# Design review: a minibinder for an AAA+ ATPase domain-containing protein

The surface this binder covers on its target, an AAA+ ATPase domain-containing protein, has three parts: a C-terminal helix with exposed leucines, strands bearing aromatic and charged side chains, and loops that offer backbone hydrogen bonds. The 65-residue minibinder meets them with three helices and a connecting loop.

Target sequence: MENNEKTIIPRAYTYEDLARKKYKTIDLSPQWAEHLGEVERSGTLLIYGDSGHGKTTYALQLMKELCQKEKVLYNSLEEYGSKSLLVNLDRYGLKQYHKRYTLQKENIDKMMLRLDRPQQPKIVFIDSIQECFDGKPARLYNKLIEAFPNTLFIGISQTDSKGNPKGAVANKFYWLSQNRIFVKDFRAYIEKTRTGANELEPYLISSEKAQEREFKLLKTS

Starting binder sequence: MIDPAALGLTEAEFRAIVKEMRRIHMGERGFRISERNGSSFRRYRPAMRAYIERQAAHVRRRRAA

Structure prediction before any mutation:
Amino acid sequence: MENNEKTIIPRAYTYEDLARKKYKTIDLSPQWAEHLGEVERSGTLLIYGDSGHGKTTYALQLMKELCQKEKVLYNSLEEYGSKSLLVNLDRYGLKQYHKRYTLQKENIDKMMLRLDRPQQPKIVFIDSIQECFDGKPARLYNKLIEAFPNTLFIGISQTDSKGNPKGAVANKFYWLSQNRIFVKDFRAYIEKTRTGANELEPYLISSEKAQEREFKLLKTS
Amino acid sequence: MIDPAALGLTEAEFRAIVKEMRRIHMGERGFRISERNGSSFRRYRPAMRAYIERQAAHVRRRRAA
């Protein structure tokens, strides 16, 4: 009796069905829109790269941009409650938007329980994917997206020794995110985009730090 | 932009210098991304200019020997 649901086959979408769908995108300033294109309010973004190259800085700069008009959950499993997180929030101008964001330290199970409550933010930073999804299978990516179809998840990922995102869930972010953003030496490169992001010019996370890194790299060569 | 002739370089020599500079600057993954996307430097920041000028000087010295 409980297995008779397979008698119903949903109708296929027509072009007209898709054309009538309202696509919701994030309202970004001209600088950010040039960099990221027309970011949708669902699915995922990936920010990845090696430690010390500006991933968290980039994420906080993007968070400040989003907090202009949006509410944000920042799930900080690596730095939650630390003084360095507070210093960085102040440094990147997020103190003035304190009513626009919530900070938490939650593994994926706890994070999903929180998001299932009413009136939760619809933009969620995961810093980092490795800590949040520790020990979880790749299929949990799909479950997250299906459970929260109106929420944008921005995953920050560590890399392995070959520079690839570390772990099964991070690999799903790598292939399925609407923008795949590679961070190195305080520059953010658009590796792959479905939103018309700027693949030609990297975003400079810090002009000063990027130039300092360039100097060190090129002087010894 | 930089004029290769002003540095005493052929176009091919200049392109080789810039290609190696990009590899050093971006690392292996960044360089692969840049090559796939057809990205290029629109501007050469001071460290980049210094590198190019040093490499051009090496090319000129090899030619004179």

All structures and binding outcomes here come from computational predictions, not measurements. Each candidate modifies the incumbent, the best design up to that point.

## The binder's loop and the flanking contacts

With R45N, predicted affinity is lower than for the starting design. In the binder's loop, R45 forms a salt bridge with target E214 and lies against target Q211. Asparagine may fail to supply a replacement contact, but the candidate cannot be placed reliably enough to tell.

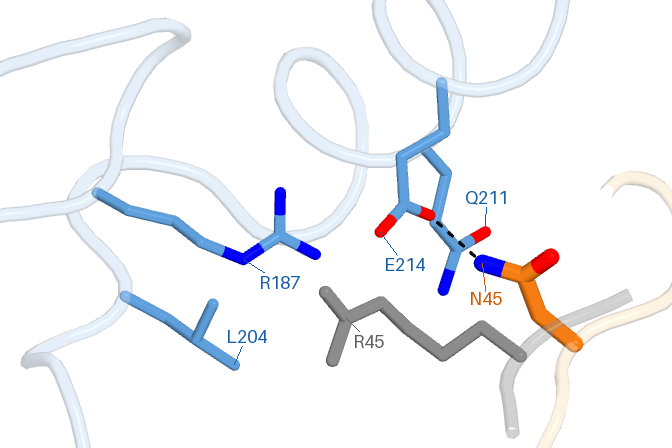
R45N near target Q211 and E214, with the old side chain in gray, the new one in orange and target residues in blue. Each close-up shows one of several predicted models, with close polar atoms joined by dashes; the description keeps to bonds found in a majority of the models.

M26I+R42K+R54L is predicted to diminish binding sharply. In the incumbent, M26 rests on target Y189, R42 pairs with target E201, and R54 hydrogen-bonds to the backbone of target L218. Three separate contacts change together and no dependable arrangement emerges, so the loss cannot be assigned to one.

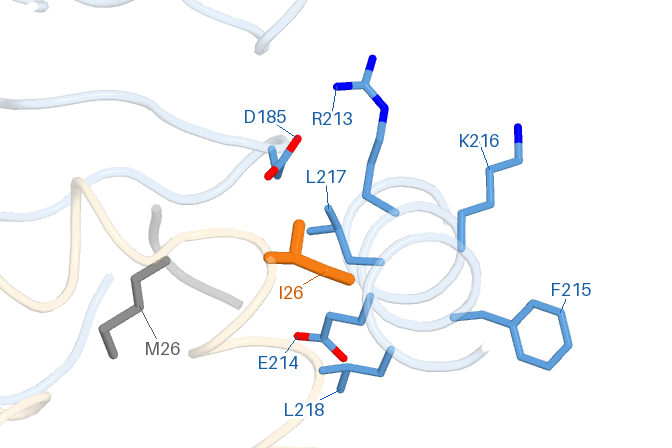
M26I, overlaid on the incumbent's pose, with target D185 and R213 through L218.

## Binder helices 1 and 2

I24Y is predicted to destabilize the complex severely. I24, on binder helix 1, fits against target L217 and L218, an aliphatic side chain on an aliphatic patch. A tyrosine ring is plausibly too bulky there, though its placement is uncertain.

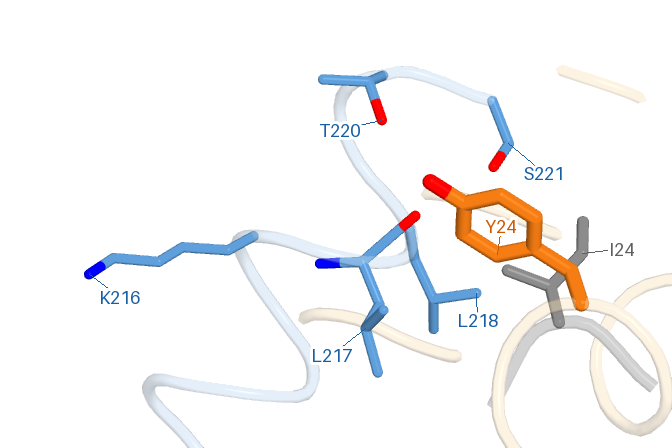
I24Y, superimposed on the incumbent's pose, beside target L217 and L218.

Predicted affinity is much lower for H25V+R36Y+Y51A. Binder H25 hydrogen-bonds to target R187 and E214, R36 sits near the like charge of target R180, and Y51 covers target L218 and S221. Any relief of charge repulsion appears to be outweighed, perhaps by losing the Y51 ring, but there is no trustworthy model and no change is isolated.

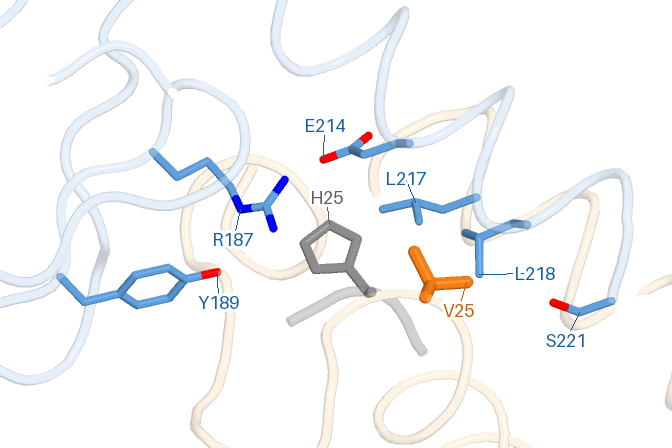
H25V, laid onto the incumbent's pose, with target R187, E214 and L218.

I33W is predicted to diminish binding greatly. From binder helix 2, I33 contacts the target's strands at F182 and E191. The candidate finds no clear binding position, which suggests that tryptophan is a poor fit for this space.

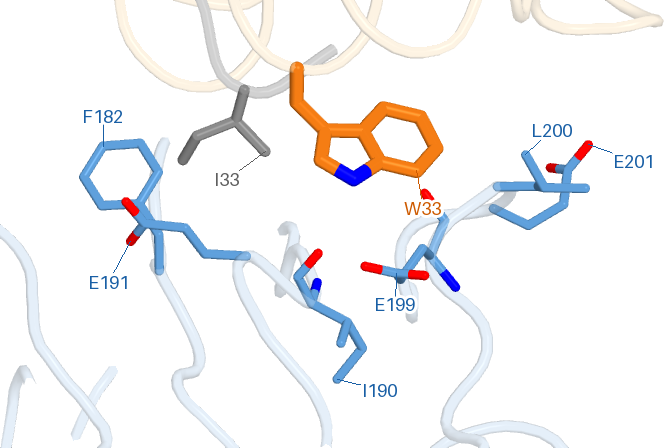
I33W, overlaid on the incumbent's pose, near target F182 and E191.

## Around target E214 and E201

H25V+N37S+R45T is predicted to boost binding and becomes the incumbent. V25 trades histidine's hydrogen bonds for packing against target E214 and L218. S37 bonds to the backbone of target E199, whereas asparagine bonded to that of target I190. T45 replaces the salt bridge to target E214 with a hydrogen bond.

Elsewhere, binder S39 shifts its hydrogen bond from the backbone of target E199 to that of L200, and binder R36 no longer sits close to target R180. Smaller side chains may let the binder settle differently, but the credit belongs to the set. H25V, also part of an earlier losing combination, is at least tolerated in this one.

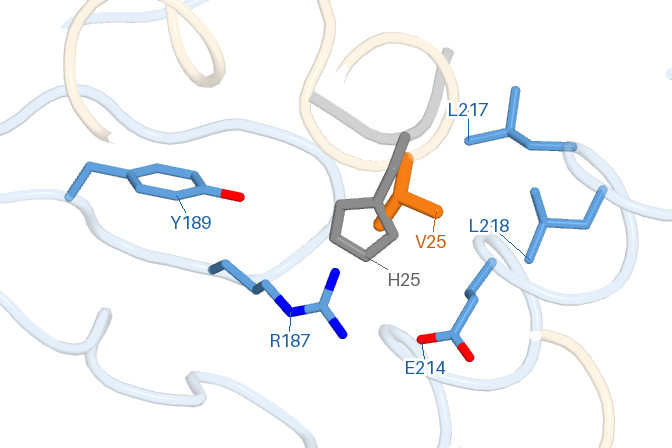
H25V among target R187, E214 and L218.

T45S is predicted to stabilize the complex further and is carried forward. Both side chains hydrogen-bond to target E214, and binder F41 now rests against target R187. Dropping threonine's methyl group may give the loop room to adjust while keeping the useful hydroxyl.

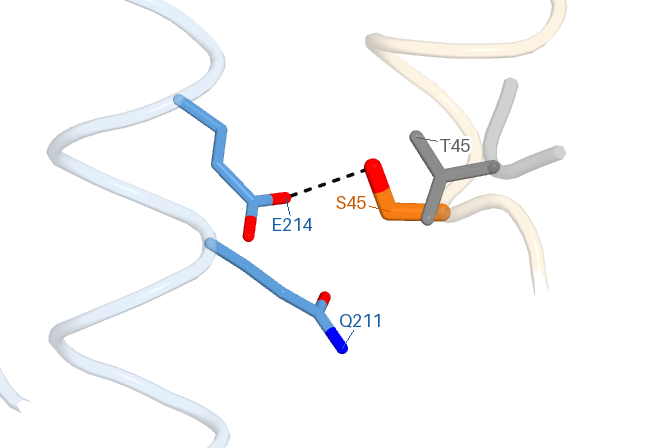
T45S beside target Q211 and E214.

For R42M, predicted affinity is lower. Arginine forms a salt bridge with target E201, while neutral methionine makes no lasting contact. The binder also loses the backbone hydrogen bond from S40 to target L200 and the contact of F41 with target R187, so R42 seems to help hold this stretch of loop in place.

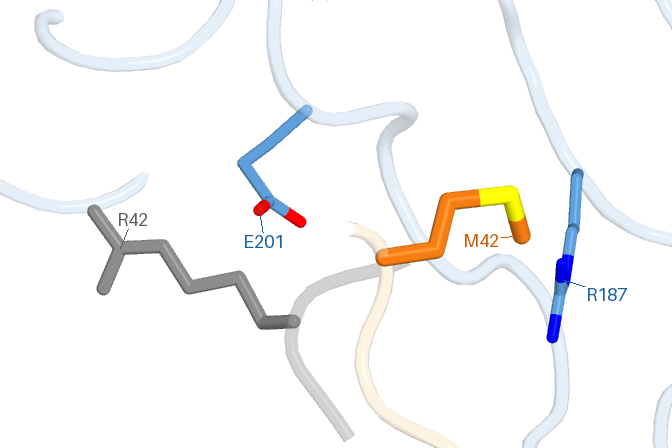
R42M with target R187 and E201.

## The target's strands and leucine patch

M21H+R29V+S39T is predicted to destabilize the complex greatly. Binder M21 touches target L218, and S39 touches target L200. Binder R29 hydrogen-bonds to target Y48, N164 and the backbone of K162 and G163, lies against target F182, and pairs with target E191. Valine cannot reproduce that network, making R29V a likely cause, although the changes are not separated and the candidate's placement is unreliable.

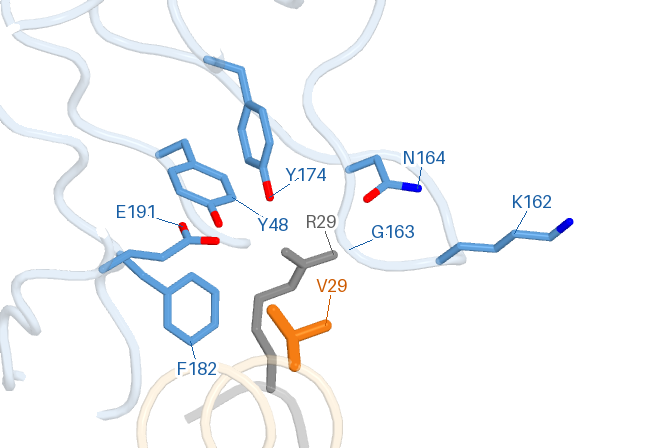
R29V surrounded by target Y48, G163, N164, F182 and E191.

With I24F, predicted affinity is far lower. The incumbent's I24 still meets target L217 and L218, while the candidate has no convincing bound structure. Since phenylalanine and tyrosine both fare badly, the ring's size or shape is a likelier problem than tyrosine's hydroxyl.

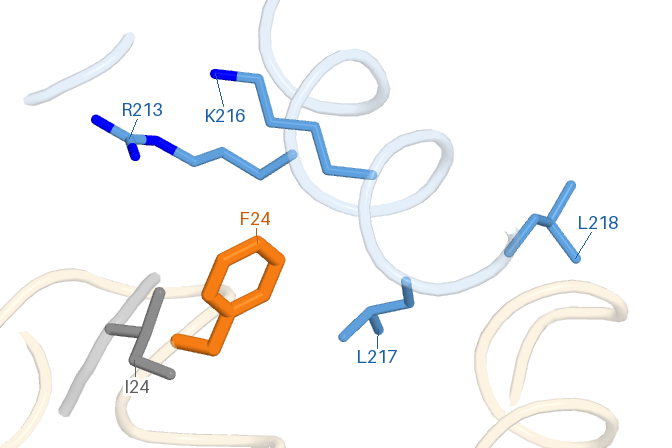
I24F next to target L217 and L218.

I33H is predicted to diminish binding. Isoleucine contacts target F182, Y189 and E191, whereas histidine keeps only E191. Binder R29 also loses its salt bridge to target E191, and S37 its bond to the backbone of target E199. The aromatic patch appears to prefer a compact, nonpolar partner.

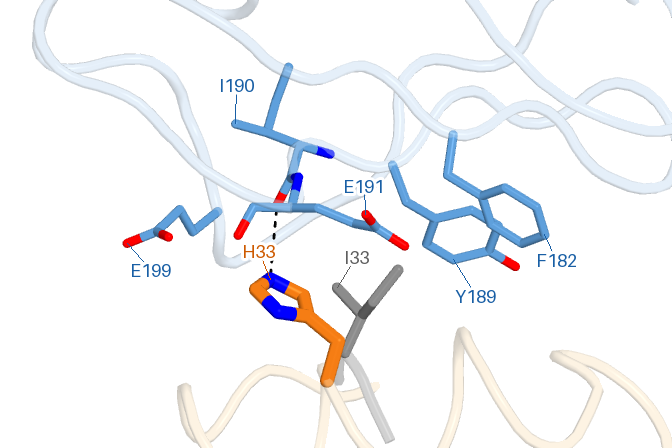
I33H facing target F182, Y189 and E191.

On its own, M26I gives much lower predicted affinity. Either residue lies against target Y189, and the only contact lost is between binder F41 and target R187. These contacts hardly explain so large a drop, though isoleucine's branched shape may fit less well than flexible methionine.

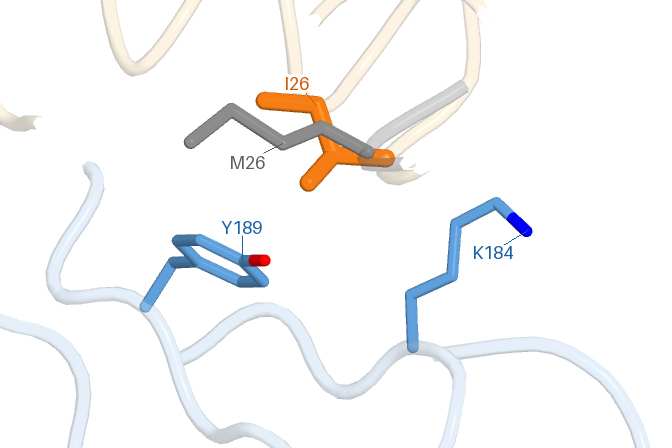
M26I with target K184 and Y189.

I33N+R54E+Q55T is predicted to diminish binding steeply. It puts a polar residue where I33 meets the target's aromatic rings, and replaces binder R54 and Q55, which hydrogen-bond from helix 3 to the backbone of target L218 and S221, respectively. No reliable complex results, and either region could be responsible.

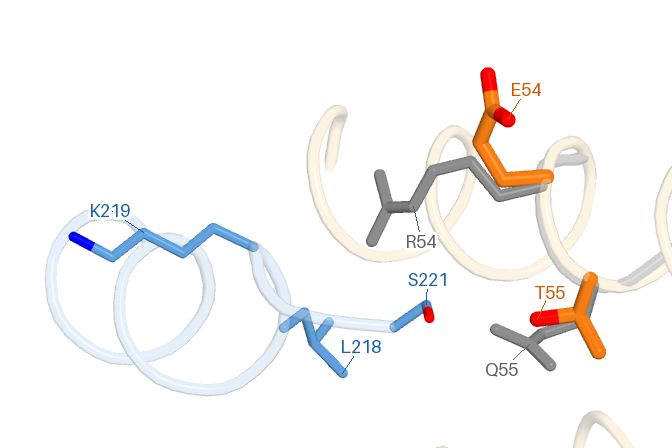
R54E and Q55T, superimposed on the incumbent's pose, near target L218, K219 and S221.

M26Q is predicted to destabilize the complex markedly. Glutamine approaches methionine in length but would present a polar amide to target Y189, and the candidate's binding position is unresolved. Taken with M26I, this suggests that both shape and hydrophobicity matter here.

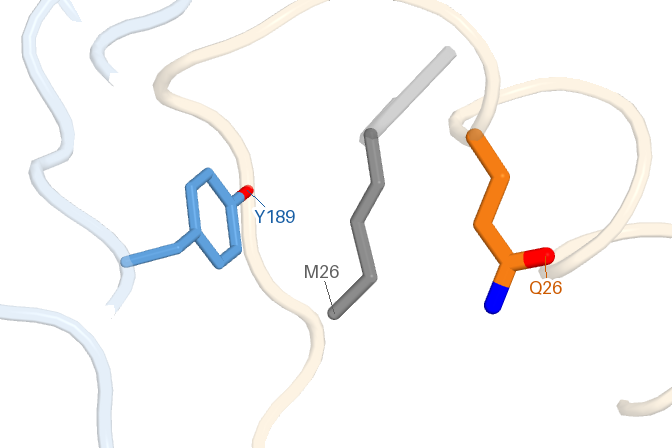
M26Q, laid onto the incumbent's pose, beside target Y189.

## The target loop around L200 and its neighbors

Predicted affinity is higher with S39A, which becomes the incumbent. Serine and alanine both sit against target L200, so the contacts show no clear cause. Binder S39 has no hydrogen bond to the target by this stage, and a methyl group may suit the leucine better than a hydroxyl does.

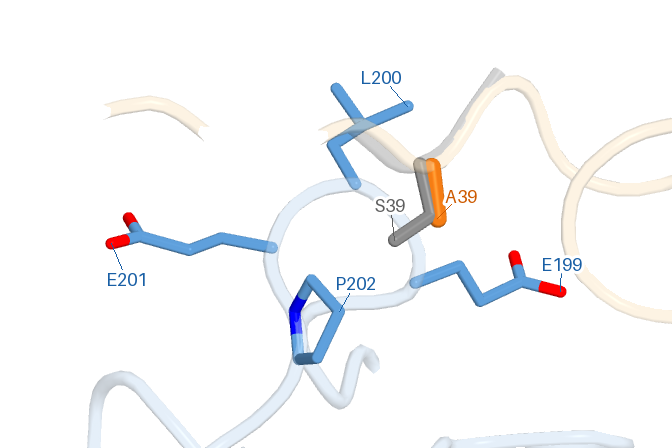
S39A alongside target E199, L200, E201 and P202.

I33N+F41Y+S45G is predicted to diminish binding substantially. N33 gains a hydrogen bond to target E191 but leaves target F182, Y41 contacts target P202 instead of R187, and G45 has no hydroxyl to offer target E214. Binder R29 also comes off target F182, while S37 and S40 lose their bonds to the target loop's backbone. One new hydrogen bond apparently cannot repay these losses, though each change's share is unknown.

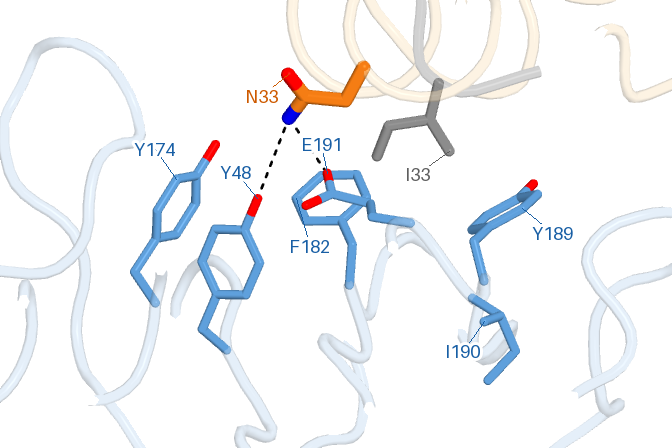
I33N with target F182, Y189 and E191.

## The whole interface

The best design carries H25V+N37S+S39A+R45S relative to the start. Its predicted affinity is far higher, and its interface is modelled with confidence.

Final binder sequence: MIDPAALGLTEAEFRAIVKEMRRIVMGERGFRISERSGASFRRYSPAMRAYIERQAAHVRRRRAA

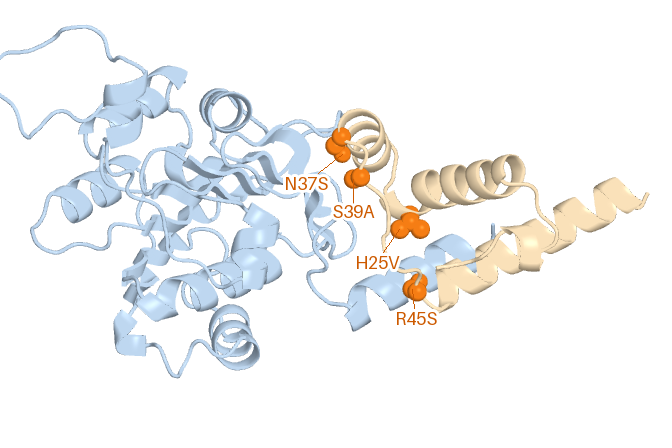
The final complex, with the target in pale blue, the binder in pale orange and side chains that differ from the start as orange spheres.

The predictions favor hydrophobic cover for the target's C-terminal helix, where binder M21, I24, V25 and Y51 gather around target L218. Over the strands, they favor methionine at binder position 26 against target Y189 and isoleucine at 33 against target F182. Binder R29 keeps a broad hydrogen-bond network, and R54 and Q55 bond to the target's C-terminal backbone. These three, like M21 and Y51, are changed only in combinations, so their individual importance is inferred.

In and beside the binder's loop, the favored residues are mostly small: serine at 37 for the backbone of target E199, alanine at 39 against target L200, and serine at 45 for target E214. Between them, binder S40 pairs backbones with target L200, F41 rests on target R187, and arginine at 42 faces target E201.

The changes to avoid, by these predictions, are aromatic rings at binder position 24, isoleucine or glutamine at 26, bulky or polar residues at 33, methionine in place of the charge at 42, and asparagine at 45.